The target was an ABM domain-containing protein from Pseudomonadota, or possibly one domain of it: MIELSESSPDLHKNTNHRKLVSSVSHPTEETYVIIFHLKAGTQAQFLALLEPVLDTMRDEITFVNAALHRDPASETIYMLYETWLDREDVLNVQMHRPYRQAFWNTLPELLEKPRQIQVWKPVRTDLTI

The starting design was a 63-residue minibinder: MSKVEQFKDILSFFESSVKILDSKEEDGKLILYFESKDPDGKKYYYKAIIEGNIINMEDIELN

The predicted pose of the binder on its target:
């Protein structure tokens, strides 16, 4: 049913009541995946420092998306996925944001070992909203 | 931009400062030794082992 969507407004439509958002990524976008290995007992402090960063950064014009994950087998391993519009903005603008500094300054004391960082070029993202 | 500078920039997203101390290539991996310094002046030293798009880091001590 290819032409269904531009037909009469009273035609039946996809009944799952979900909206799919799909985007092909801009060539300047970059995704960073960060694996955090926390010391036992520091999880609450880690989240208390990180979550305000996430809450604020999502409003940046160059922010694309993010997701925070935990290893299902570990209470101390977290993964942060984040995509930004371009590397130069991250380097020259985002890293200097005052709201990031408390997290950065405390993080080394919370880590059992240094984080792993992965760099990706996003190609396509699909979301239901 | 050189590989060293490219990864220095990436590391700077996640460290309060990055000063490259040394670099080498070994078995197809880029190895960066760098210093990160917090606002109180405390220094941290890392070995970054870069294989393709993945950066693994280890704490190191300088003599």

The site combined a largely hydrophobic patch with a strand edge. The binder's first helix covered the patch, which included target Y32, I34, V90, L91 and M95, while its fourth strand ran alongside target Q116 to V119. Nearby lay a target loop bearing P114 and R115, and a helical surface around N105 and P108. All structures and effects on binding were a model's predictions, presumably reasonable but never measured.

## Candidate 1: D38L

Replacing D38 with leucine increased predicted affinity. The aspartate, on the binder's second strand, had only grazed target N105, whereas leucine rested against N105 and P108. Binder P39 also gained contact with target Q101 and W104, and binder D40 formed a backbone hydrogen bond to N105. A nonpolar side chain probably helped this segment settle against the target. D38L entered the running best.

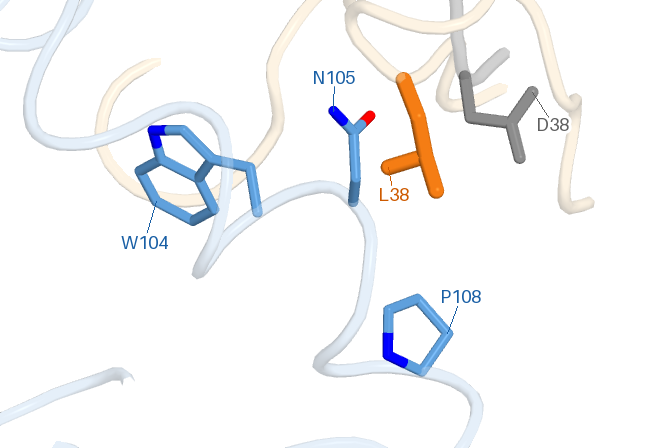
D38L beside target W104, N105 and P108, with the old side chain gray, the new one orange and target residues blue. In every panel, a dashed line is a polar contact in that particular model; the description keeps to bonds found in a majority of the models.

## Candidate 2: D59L

D59L left the ranking about the same. On the binder's fourth strand, aspartate had lain against target P114, which leucine only brushed. Added hydrophobicity brought no evident benefit here, and D59 stayed.

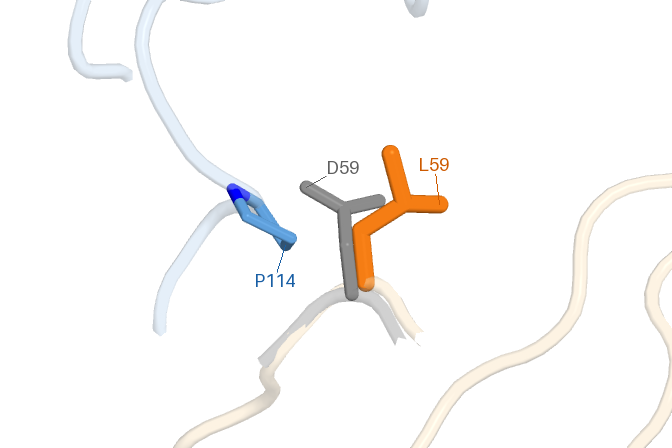
D59L beside target P114.

## Candidate 3: Y46R

Y46R underperformed the running best in silico. Arginine preserved this third-strand position's contact with target P114, and binder M57 gained one with target I117. However, the new positive charge lay near target R115, suggesting repulsion. Y46 was retained.

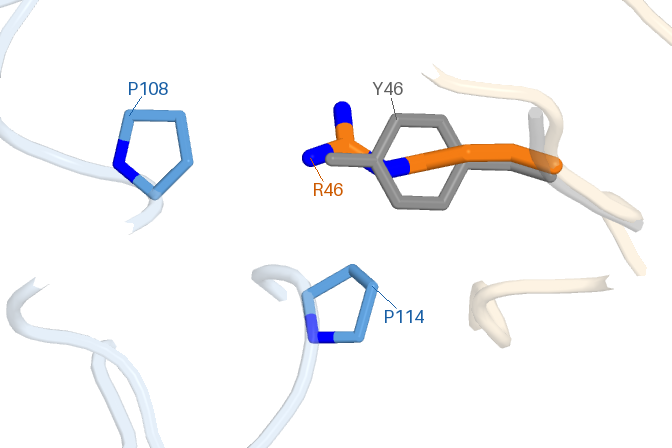
Y46R with target P108 and P114.

## Candidate 4: F14L

With F14L, the design was far less likely to bind, by the model. From the binder's helix, phenylalanine had contacted target Y32, I34 and I117 and made a backbone hydrogen bond to R115. The variant could not be placed reliably, so its contacts were unknown. Leucine may have been too small to fill the hydrophobic patch, and it was rejected.

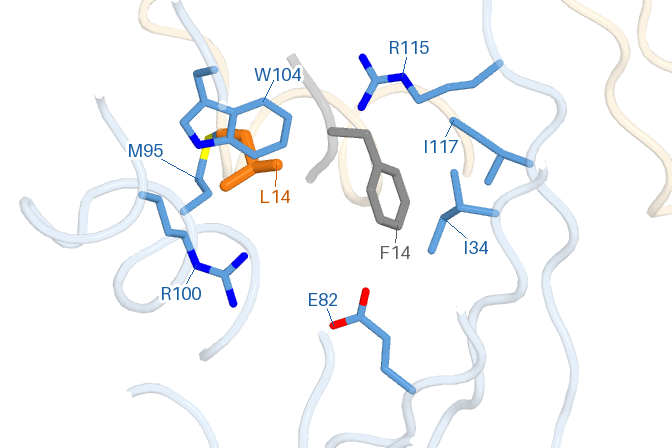
F14L, laid onto the earlier design's pose, among target I34, E82, M95, R100, W104, R115 and I117.

## Candidate 5: N56D

Predicted affinity was essentially unchanged by N56D. Both side chains lay against target Q116 and hydrogen-bonded to it from the binder's fourth strand. Their similar shapes apparently mattered more than charge. The running best kept N56.

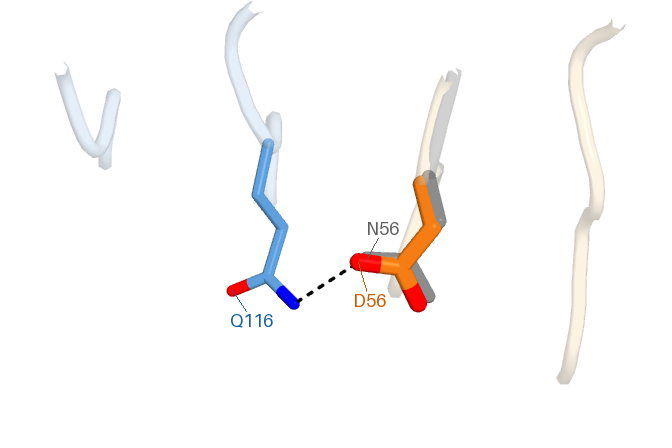
N56D beside target Q116.

## Candidate 6: E15Y

E15Y ranked about level with the running best and was not kept. The binder's helix exchanged a salt bridge to target R115 for glancing contacts with W104, P114, R115 and I117. Binder L38 also lost target P108, and binder P39 lost target Q101 and W104. The contacts did not explain why these losses cost so little.

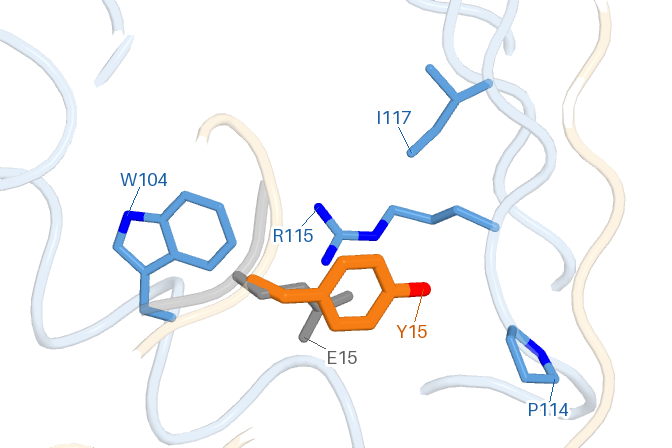
E15Y with target W104, P114, R115 and I117.

## Candidate 7: Q6F

Q6F outperformed the running best in silico. Glutamine at this helix position had made no consistent target contact, but phenylalanine lay against target R87. An aromatic ring can cover arginine's flat charged group or its aliphatic stem, which plausibly explained the gain. Q6F was carried forward with D38L.

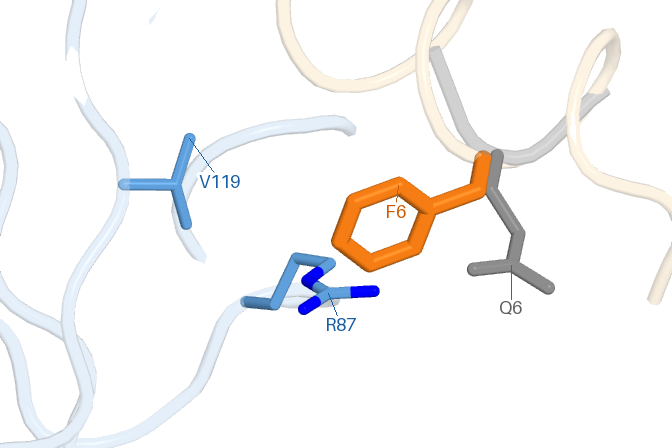
Q6F near target R87 and V119.

## Candidate 8: F6I

Predicted affinity decreased with F6I. Isoleucine scarcely reached target R87, where the ring had rested. Hydrophobicity alone seemed insufficient in a shorter, branched side chain, and F6 remained.

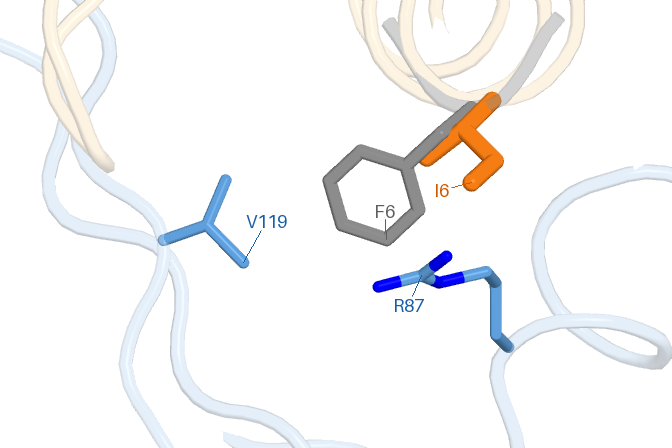
F6I near target R87 and V119.

## Candidate 9: D9H

D9H ranked lower than the running best and was set aside. Both residues contacted target L91 from the binder's helix, and histidine removed a negative charge close to target E88. That relief might have been expected to help, so the contacts left the decline unexplained.

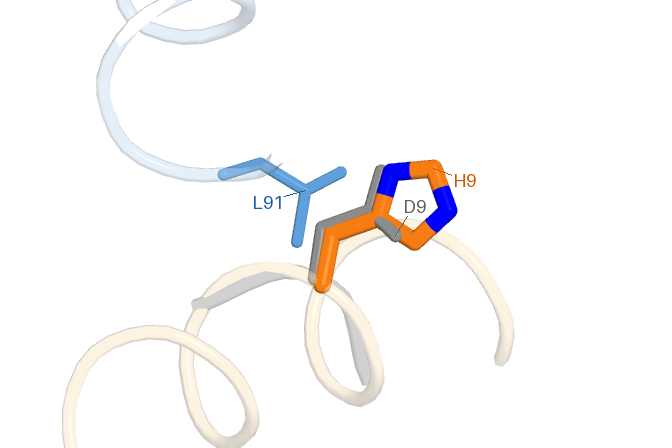
D9H beside target L91.

## Candidate 10: M57Y

M57Y sharply decreased predicted affinity. Tyrosine kept this fourth-strand position's contact with target P114 and added I117, while binder N53 reached target W120. Despite the added contacts, a rigid ring may have fitted between the chains less comfortably than flexible methionine. M57 stayed.

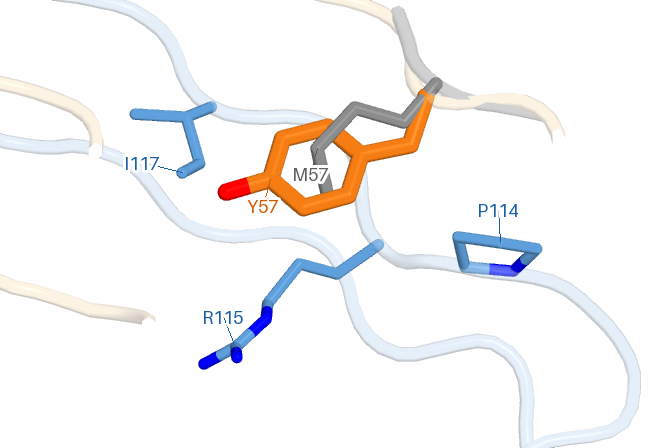
M57Y with target P114, R115 and I117.

## Candidate 11: N53S

By the model, N53S made the design less likely to bind. Serine, in the loop before the binder's fourth strand, preserved both the backbone and side-chain hydrogen bonding to the backbone of target V119, and added contact with W120. Nothing in these contacts accounted for the loss. N53 was retained.

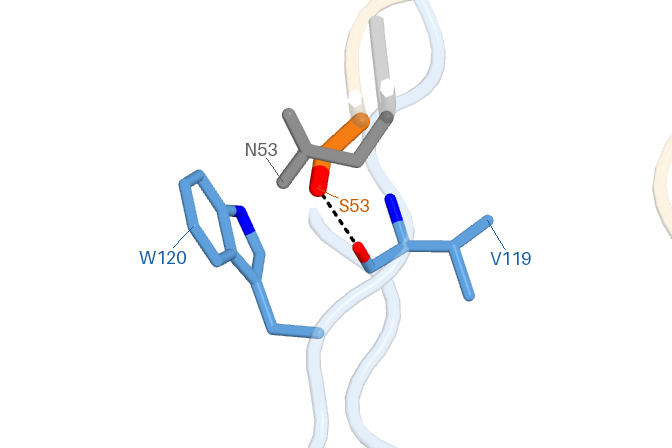
N53S beside target V119 and W120.

## Candidate 12: F6E

F6E performed about as well in silico as the running best. Glutamate lay against target R87, as phenylalanine had, and also formed a salt bridge with it. Charge pairing apparently substituted for the ring, suggesting that what counted was engaging R87, which glutamine and isoleucine had done poorly. With no clear gain, F6 stayed.

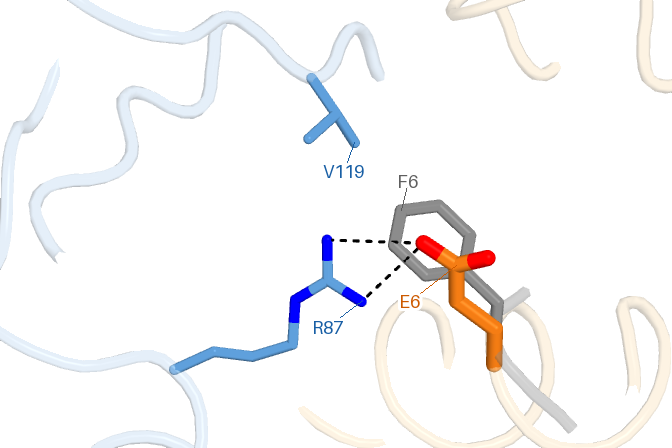
F6E near target R87 and V119.

## Candidate 13: M57P

M57P ranked far worse and was discarded. Proline still contacted target P114, as methionine had, so the cause probably lay elsewhere. Proline restricts the backbone and lacks an amide hydrogen, and it may have distorted the binder's fourth strand. Together with M57Y, this suggested a position intolerant of rigid residues.

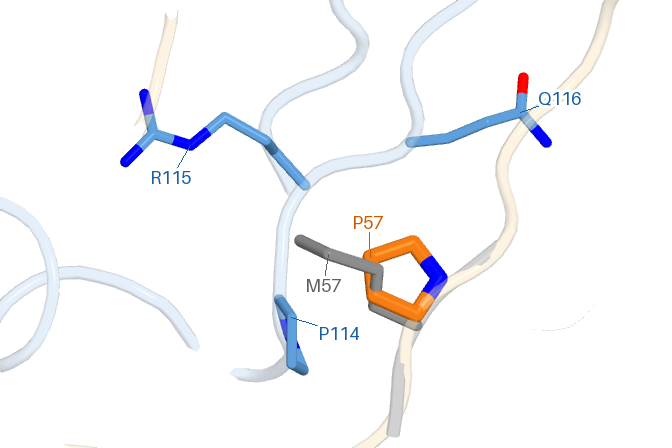
M57P with target P114, R115 and Q116.

## Candidate 14: Y46I

The design ranked lower with Y46I. Isoleucine lost tyrosine's contact with target P114. Although binder M57 gained target I117, binder L38 and D40 lost their interactions with target N105, and binder P39 lost target Q101. Tyrosine, which was kept, seemed to provide reach without the positive charge of arginine.

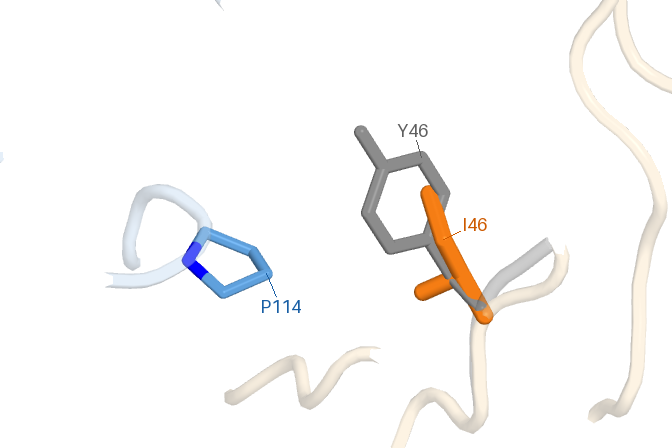
Y46I near target P114.

## Candidate 15: S16G

S16G increased predicted affinity. Serine, in the loop after the binder's helix, had rested against target W104, whereas glycine only skimmed M95 and W104. Binder L38 also lost contact with target N105. The contacts did not explain the gain, though glycine may have eased the turn out of the helix. S16G joined the running best.

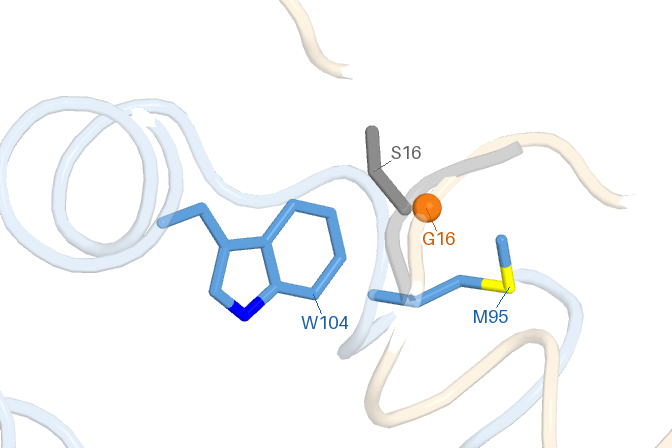
S16G near target M95 and W104.

## Candidate 16: I10W

I10W underperformed by a wide margin in silico and was not kept. Like isoleucine, tryptophan contacted target R87 and V119 from the helix. Elsewhere, binder S12 lost target M95, while binder L38 and M57 gained target N105 and R115, respectively. These scattered changes suggested that the bulky ring shifted how the binder sat.

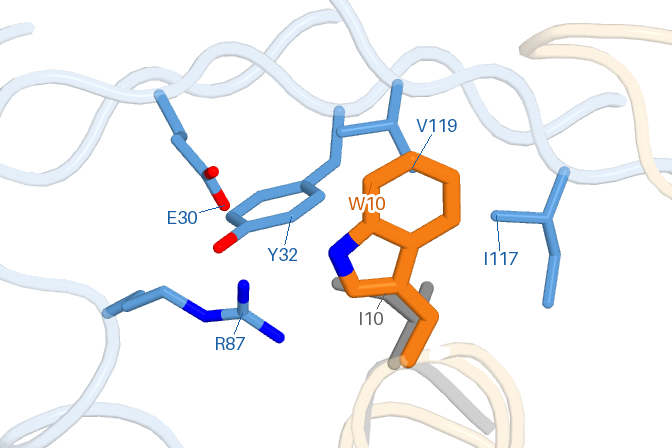
I10W among target E30, Y32, R87, I117 and V119.

## The final design and the target's preferences

The best design overall was candidate 15, which combined Q6F, S16G and D38L and ranked far better than the start: MSKVEFFKDILSFFEGSVKILDSKEEDGKLILYFESKLPDGKKYYYKAIIEGNIINMEDIELN

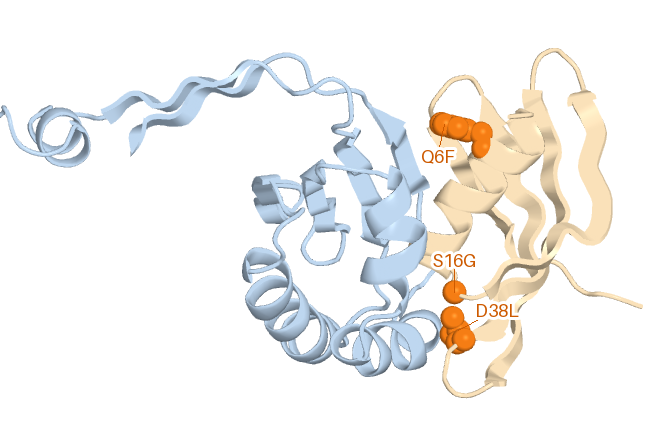
The final complex, with the target pale blue, the binder pale orange and side chains that differ from the start as orange spheres.

The predictions favored a helix presenting closely fitted nonpolar side chains: binder F14 against target Y32, I34 and I117, and binder I10 against target R87 and V119. Binder F13 shared this surface, and binder I55 paired backbones with target I117, but neither was varied. Beside target P114, the model preferred a flexible methionine at binder position 57 and tyrosine at 46.

Around this core, the predictions favored phenylalanine or glutamate at binder position 6 to engage target R87, leucine at 38 near target P108, and glycine at 16. Binder D9 and N53 ranked above their replacements, while positions 15, 56 and 59 tolerated those tried.

The changes most worth avoiding, by the model, were shrinking binder F14, putting a bulky ring at position 10, and placing tyrosine or proline at 57. Positive charge at position 46, near target R115, also appeared unfavorable. Additional contacts alone were a poor guide to predicted affinity.